# Antibody substitutions against a bacterial stress responsive protein

The target is a stress responsive protein from bacteria: MLKHIVLWKIKNEFQGVPKYQLIQEFKEKLERLPELISDIIHLQVFVNFEGEGEQFCDICLFSIHADRDSLKRYDAHPEHQKVLSFAKNIVTERRVVDALS

The starting antibody Fv, numbered sequentially along each chain: VH: QVQLVQSGAEVVKPGASVKVSCKASGYDFTWYLMHWVRQAPGQGLEWIGSIDAGDGETNYAQKFQGRATLTVDTSISTAYMELSRLRSDDTAVYYCTRLDTLSGSSRRVWGKGTTVTVSS VL: DIVMTQTPLSLSVTPGQPASISCKSSQSLNEYTWRLRLSWYLQKPGQSPQSLIYKLSNRVSGVPDRFSGSGSGTDFTLKISRVEAEDVGVYYCGQSLNKRLTFGSGTKVEIK

Co-folded model of the target and the binder:
Amino acid sequence: MLKHIVLWKIKNEFQGVPKYQLIQEFKEKLERLPELISDIIHLQVFVNFEGEGEQFCDICLFSIHADRDSLKRYDAHPEHQKVLSFAKNIVTERRVVDALS
Amino acid sequence: QVQLVQSGAEVVKPGASVKVSCKASGYDFTWYLMHWVRQAPGQGLEWIGSIDAGDGETNYAQKFQGRATLTVDTSISTAYMELSRLRSDDTAVYYCTRLDTLSGSSRRVWGKGTTVTVSS
Amino acid sequence: DIVMTQTPLSLSVTPGQPASISCKSSQSLNEYTWRLRLSWYLQKPGQSPQSLIYKLSNRVSGVPDRFSGSGSGTDFTLKISRVEAEDVGVYYCGQSLNKRLTFGSGTKVEIK
């Protein structure tokens, strides 16, 4: 199975919405994906409870997919693209690890 | 905060159709799937189908294929379930339900139900 | 569609005693898939169903810790470690794979 790990940093504010609320909204949108995308074997979202400085990210996605082709279908899925369009407005940094196990 | 408000009770004749509405509030309506589930008196929960409020894609239980029609009107955040060629065994409470991911608990929010009675 | 088979169909339990409800699926799926899509619901008399357990074993906020869900393969279990009067109702397992939502037949829990 392929493990997909994504870390993001989030803006301090966007259109009057503070960072904490942006993070919660992003988490909610990510967590709906398993109902909509069958290529998701597993999905969890983690929010950094406390951290300061450049080394910390704000939110993490951990997902499991069957293989590379399944991950590609997930990436291209319209529901995933909707989340990416939302995330584009609020994300300042994105890091990814894809691992086979 | 998420609310699903269903239309009122219906009494209909065999052979007719009924259309039940479910008005949603408190979330981004086009981002979630809406399911329809019914419960006949004294019976368990029976899935009818689902509709993606974003693109109108539908899925139906085989039993309801060809009789049930699910639609949405995104301008008023409302989902509809129409059931045609009604029979006495279609008498049931009809629920709309959707996944709520607010607060990190993946729970379902259910409407109060719409009682549809098919009178002989 | 995946068929969910519940046993028993009814339980009559002395208050304070444990209860266990079994749910079996017609298909064996990957354990991670079940962890994502297997849920339990409670319908109290005269009410709409309400979520009890999500993602196989996670309690919905406000659900007492006497409720626990477990399982793998085709076999899933809801346990109530100590049944109380407020637990009366019909319990359903449900699964949400492939944009479908199918339920077990239900288990009625009553107090002796």
């Amino acid at each position: 199975m392929l493990k997909h790990i994504v870390l993001w940093k989030i803006k301090n504010e966007f259109q009057g919405v503070p960072k904490y609320q942006l993070i919660q909204e992003f988490k909610e949108k990510l967590e709906r994906l398993p109902e909509l995308i069958s290529d998701i074997i597993h999905l969890q979202v983690f929010v950094n409870f406390e951290g300061e400085g450049e080394q910390f990210c704000d939110i993490c996605l951990f997902s499991i997919h069957a293989d590379r082709d399944s991950l590609k279908r997930y990436d291209a899925h319209p529901e995933h693209q909707k989340v990416l369009s939302f995330a584009k407005n609020i994300v300042t940094e994105r890091r990814v690890v894809d691992a086979l196990s | 905060q998420v609310q699903l408000v269903q239309s009122g009770a219906e009494v209909v004749k065999p052979g007719a159709s009924v259309k039940v509405s479910c008005k949603a509030s408190g979330y981004d309506f086009t981002w979630y799937l809406m399911h329809w589930v019914r419960q006949a008196p004294g019976q368990g929960l029976e899935w009818i189908g689902s509709i993606d409020a974003g693109d109108g894609e539908t899925n139906y239980a085989q039993k309801f294929q060809g009789r049930a029609t699910l639609t949405v009107d995104t301008s008023i955040s409302t989902a509809y379930m129409e059931l045609s060629r009604l029979r006495s065994d279609d008498t049931a409470v009809y629920y709309c339900t959707r996944l709520d991911t607010l607060s990190g608990s993946s729970r379902r929010v259910w409407g109060k139900g719409t009682t549809v009675t098919v009178s002989s | 569609d995946i068929v969910m088979t519940q046993t028993p169909l009814s339980l009559s339990v002395t208050p304070g005693q444990p209860a266990s409800i079994s749910c079996k699926s017609s298909q064996s799926l990957n354990e991670y898939t079940w962890r994502l899509r297997l849920s339990w619901y409670l319908q109290k008399p005269g009410q709409s169903p309400q979520s009890l357990i999500y993602k196989l074993s996670n309690r919905v906020s406000g659900v007492p810790d006497r409720f626990s869900g477990s399982g793998s393969g085709t076999d899933f279990t809801l346990k109530i470690s100590r049944v109380e009067a407020e637990d009366v109702g019909v319990y359903y397992c449900g699964q949400s794979l492939n944009k479908r939502l199918t339920f077990g037949s239900g288990t009625k829990v009553e107090i002796k």

All structures and binding outcomes here are computed predictions, and none has been measured.

## 1. VH G104→A

What happens when this CDR-H3 glycine gains a methyl group?

The mutant ranks lower than the starting design, which is kept. G104 only grazes the target's K27, and with alanine the complex cannot be placed reliably. The loop may need glycine's backbone freedom or the room it leaves.

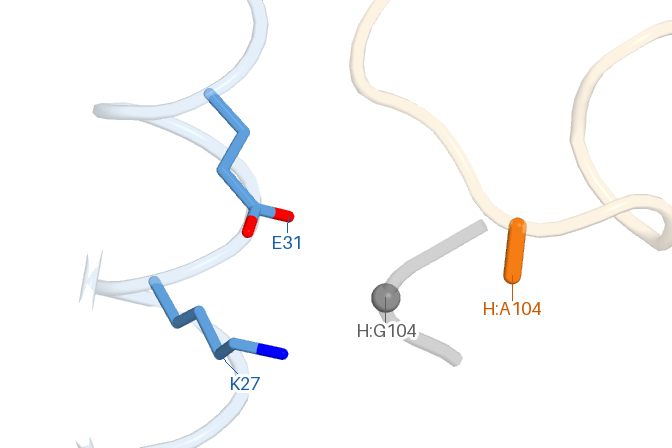
VH G104→A overlaid on the earlier pose near target K27 and E31, with the old side chain gray, the new one orange and target residues blue. Here and below, any dashes link polar atoms that lie close in one sampled model; only those that persist from model to model count as bonds in the text.

## 2. VH D52→N

How does an amide compare with an acid at this CDR-H2 position?

The modelled interface improves greatly, making this the best design so far. D52 sits close to the target's helical E79, one negative charge beside another, whereas N52 hydrogen-bonds to it. Trading repulsion for a hydrogen bond at nearly the same size probably explains the gain, even though VH D55 now lies near E79.

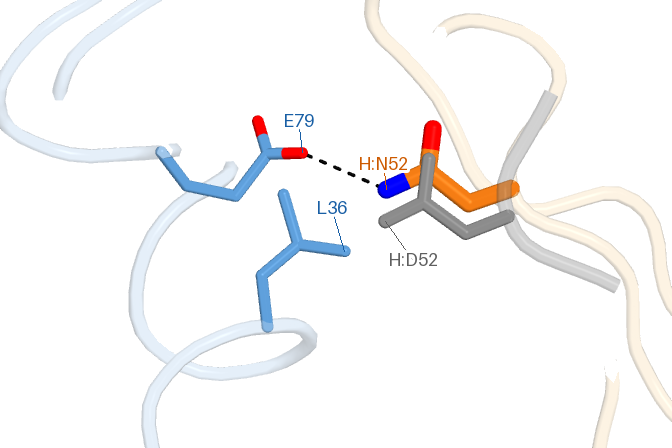
VH D52→N with target L36 and E79.

## 3. VH R108→H

Can histidine stand in for this CDR-H3 arginine?

The mutant is far inferior by the score and is dropped. R108 forms a salt bridge with the target's E35, while the histidine version has no dependable pose. The shorter, mostly neutral side chain is unlikely to keep that bridge, but its ring may also fit poorly, so the result does not show that the bridge is essential.

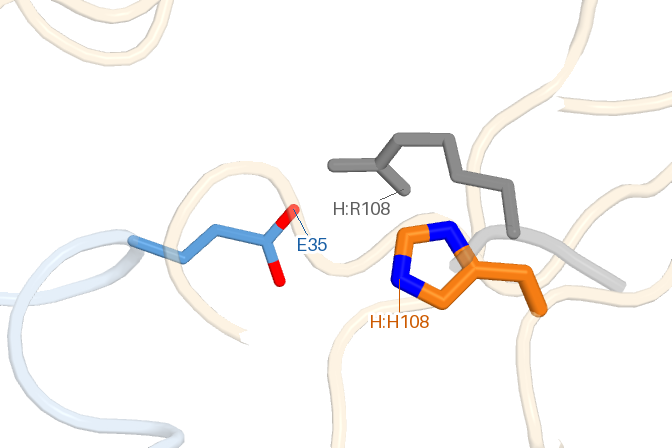
VH R108→H overlaid on the earlier pose beside target E35.

## 4. VH L33→Y

What does an aromatic ring do at this CDR-H1 position?

It is predicted to diminish binding sharply, so leucine stays. L33 rests against E35 and L36 on a target helix. The tyrosine mutant's placement is uncertain, but a plausible reading is that the larger ring crowds a spot that suits a compact hydrophobic side chain.

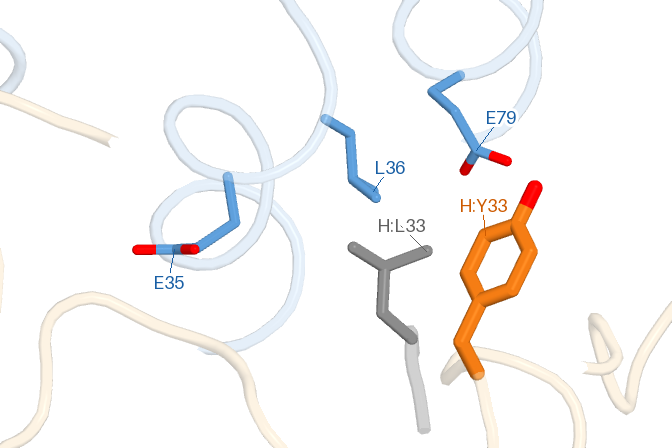
VH L33→Y with target E35, L36 and E79.

## 5. VH L99→P

How does proline fare near the start of CDR-H3?

The modelled interface deteriorates severely, and the substitution is discarded. L99 lies against the target's E35, and no trustworthy pose emerges with proline. Its ring shortens the side chain's reach and constrains the backbone, either of which could disturb this part of the site.

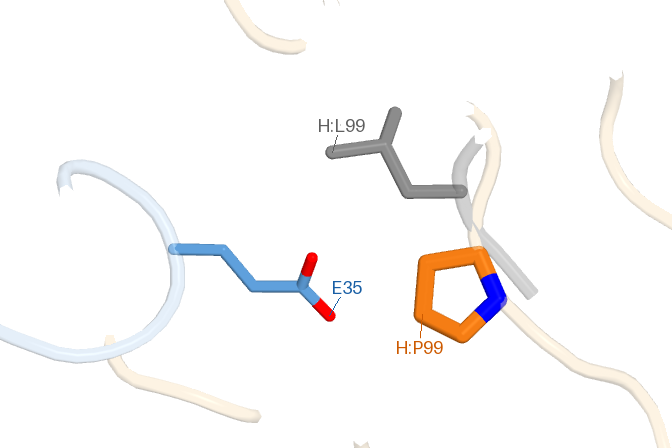
VH L99→P with target E35.

## 6. VH L102→I

Does moving the branch of this CDR-H3 side chain matter?

The ranking is essentially unchanged, and L102 is kept. Both isomers touch the target's helical E28. They are alike in size and hydrophobicity, and this contact seems indifferent to their shapes.

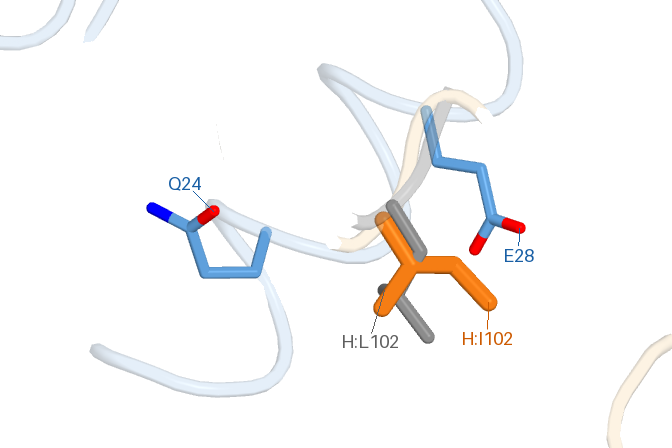
VH L102→I with target Q24 and E28.

## 7. VL Y32→K

What follows from replacing this CDR-L1 tyrosine with lysine?

The mutant ranks about level with the best design so far and is not adopted. Y32 lies against the target's strand residues M1, H42 and I64. K32 contacts I41 instead, while VL R37 gains a hydrogen bond to the backbone of target I37. The new contacts may offset those lost.

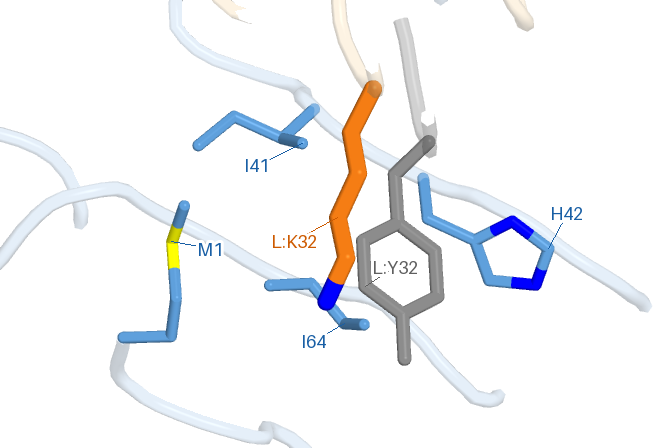
VL Y32→K with target M1, I41, H42 and I64.

## 8. VL T33→S

What is the effect of removing a methyl group here in CDR-L1?

Predicted binding holds steady, so threonine remains. T33 just brushes the target's I41, while S33 forms a backbone-to-backbone hydrogen bond with it. A new hydrogen bond in a model need not bring a better ranking.

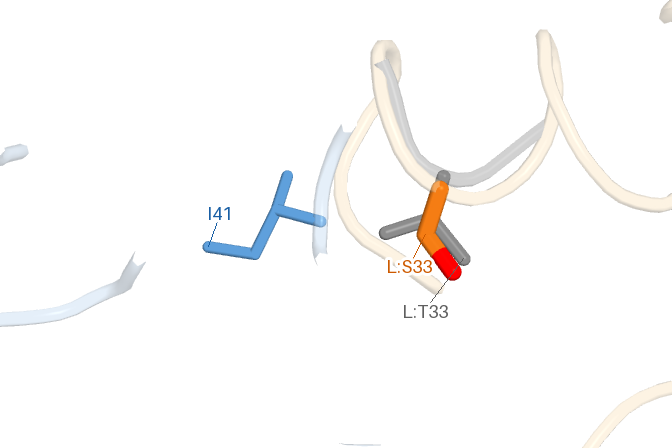
VL T33→S with target I41.

## 9. VH L102→S

How does a small polar residue compare with leucine in CDR-H3?

Serine is predicted to boost binding, and this mutant becomes the best design so far. S102 touches the target's E28 just as leucine does, so the contacts do not explain the gain. Since isoleucine makes no difference, a smaller, polar side chain may simply suit the charged neighbor better than a hydrophobic one.

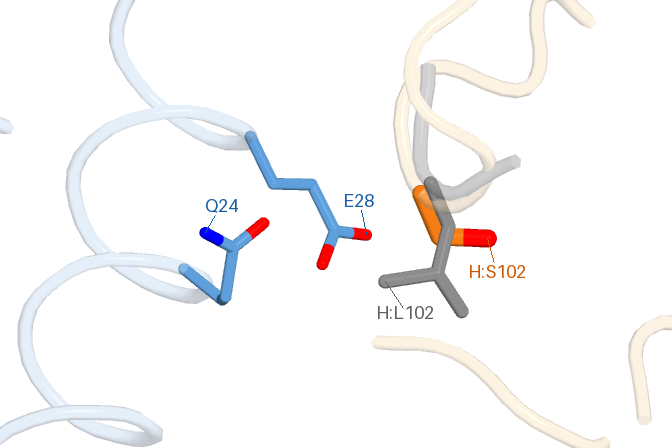
VH L102→S with target Q24 and E28.

## 10. VL L36→D

What happens when this CDR-L1 leucine becomes an acid?

The mutant is superior by the score and takes over as the best design so far. L36 lies against the target's P34 and H42. D36 gives up P34 but stays against H42, hydrogen-bonding to it and to the backbone of target L43. The carboxylate appears to satisfy polar groups on this strand that leucine can only cover.

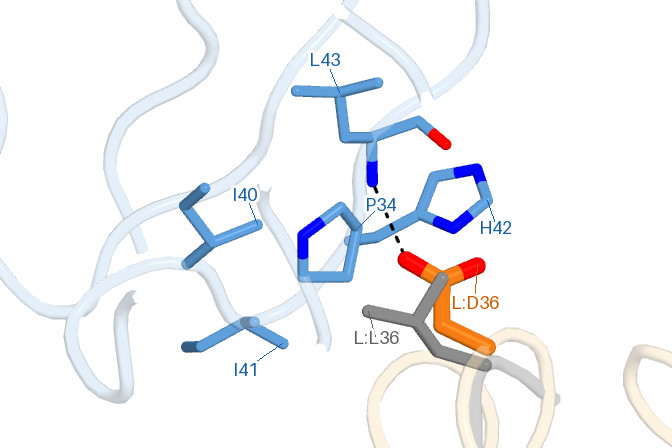
VL L36→D with target P34, I40, I41, H42 and L43.

## 11. VH E57→D

Does shortening this CDR-H2 acid make a difference?

The modelled interface is no better or worse, and E57 stays. Neither residue makes lasting contact with the target, which fits the result. VL R37 picks up a contact with target P34, to no evident benefit.

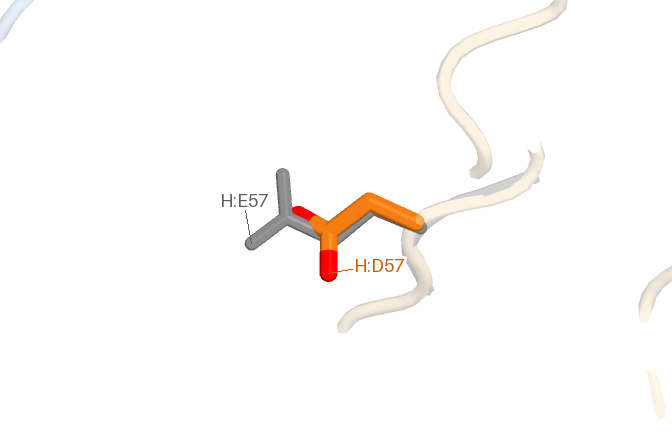
VH E57→D, with no target residue close enough to be drawn.

## 12. VL V60→A

What does trimming this CDR-L2 valine do?

The ranking hardly moves, so valine is retained. Neither side chain engages the target steadily, and the lost methyl groups probably matter little to the interface.

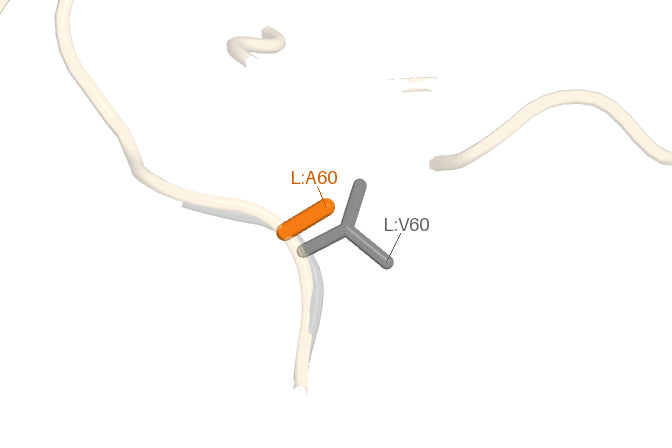
VL V60→A, with no target residue close enough to be drawn.

## 13. VL T33→K

How does a long, charged side chain fare at this CDR-L1 position?

The two designs are comparable by the score, and T33 is kept. Lysine turns threonine's glancing touch on the target's I41 into fuller packing. With serine also neutral, the position seems tolerant of both size and charge.

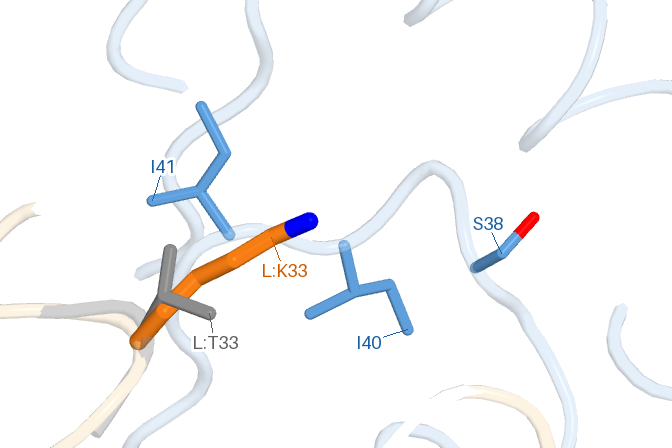
VL T33→K with target S38, I40 and I41.

## 14. VH S103→G and R108→L, with VL W34→Y and L38→F

What do these substitutions in CDR-H3 and CDR-L1 do together?

The mutant ranks higher, and all four are carried into the best design so far. VH S103 has no steady target contact, whereas G103 grazes the target's K27 and E31. VH L108 gives up arginine's salt bridge with target E35 and makes no lasting contact in its place. Neither VL position engages the target steadily, before or after.

Nearby, VH G104 gains a backbone hydrogen bond to target E31. VH T101 and S102 lose their contacts with target E28, including T101's hydrogen bond to its backbone. This suggests that CDR-H3 settles differently on the helix, but no single substitution can be credited. In this setting the salt bridge is dispensable, so its loss may not be the whole explanation for R108→H.

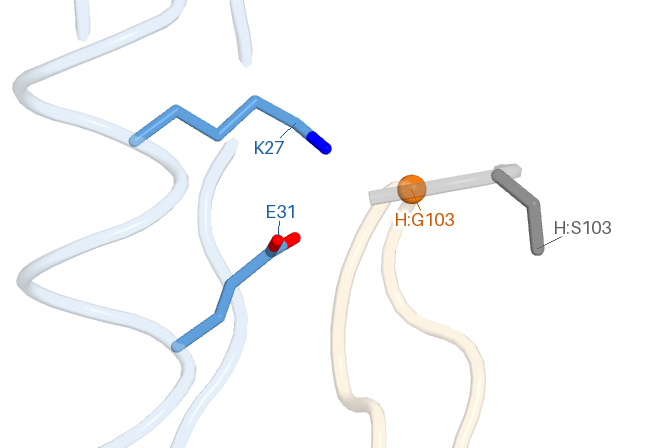
VH S103→G with target K27 and E31, the old binder overlaid on the new pose.

## 15. VL D36→S

Can serine take the place of this CDR-L1 aspartate?

The modelled interface deteriorates, and D36 stays. Serine still hydrogen-bonds to the target's H42 but no longer packs against it. VL R37 also exchanges a hydrogen bond to the backbone of target I41 for one to that of P34. Leucine offers packing and serine a hydrogen bond, so aspartate may rank above both because it supplies the two together.

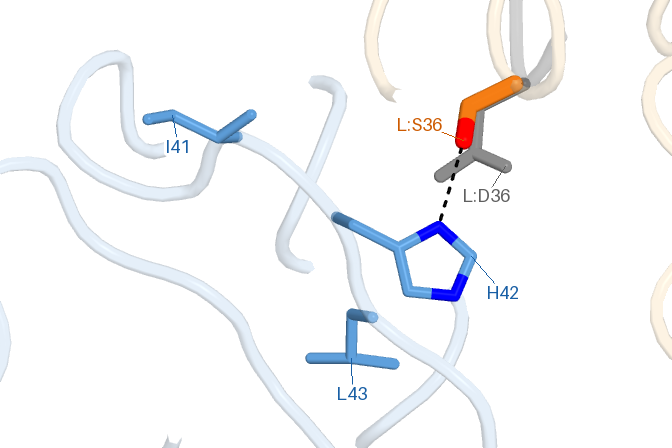
VL D36→S with target I41, H42 and L43.

## What this target wants from a binder

The best design overall is mutant 14, which ranks far above the start and has a confidently predicted interface. It carries VH D52→N, L102→S, S103→G and R108→L, with VL W34→Y, L36→D and L38→F.

Its sequence is: VH: QVQLVQSGAEVVKPGASVKVSCKASGYDFTWYLMHWVRQAPGQGLEWIGSINAGDGETNYAQKFQGRATLTVDTSISTAYMELSRLRSDDTAVYYCTRLDTSGGSSRLVWGKGTTVTVSS VL: DIVMTQTPLSLSVTPGQPASISCKSSQSLNEYTYRDRFSWYLQKPGQSPQSLIYKLSNRVSGVPDRFSGSGSGTDFTLKISRVEAEDVGVYYCGQSLNKRLTFGSGTKVEIK

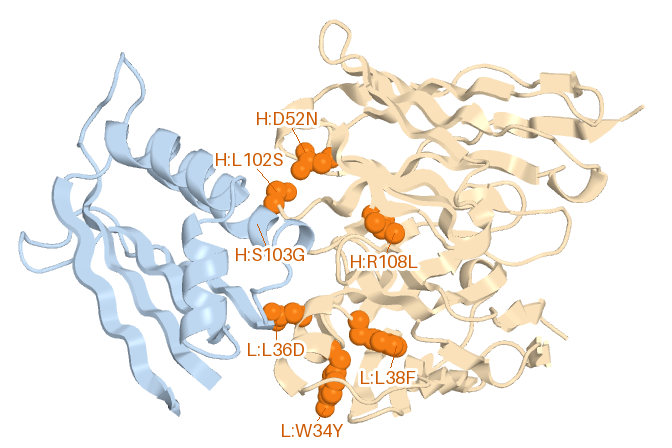
The whole final complex, with the target pale blue, the binder pale orange and side chains that differ from the start as orange spheres.

In the model, VH grips the target's helices. VH W31 lies against K29, R32, K82 and V83, while VH D28 pairs with K29 and VH H35 hydrogen-bonds to E35. On the strand side, VL R37 hydrogen-bonds to the backbone of target I40 and I41. These positions are never varied, so their requirements are untested.

The predictions favor a neutral hydrogen-bonding amide at VH 52, facing target E79, and an aspartate at VL 36 that both packs against and bonds to target H42. They favor leucines at VH 33 and 99 around target E35, glycine at VH 104 beside target E31, and a small polar residue at VH 102. VL 32 and 33 tolerate the alternatives tried, and the substitutions in mutant 14 are supported only as a set.

The predictions disfavor an acid at VH 52, a bulky ring at VH 33, proline at VH 99, even a methyl group at VH 104, histidine at VH 108, and leucine or serine in place of VL D36.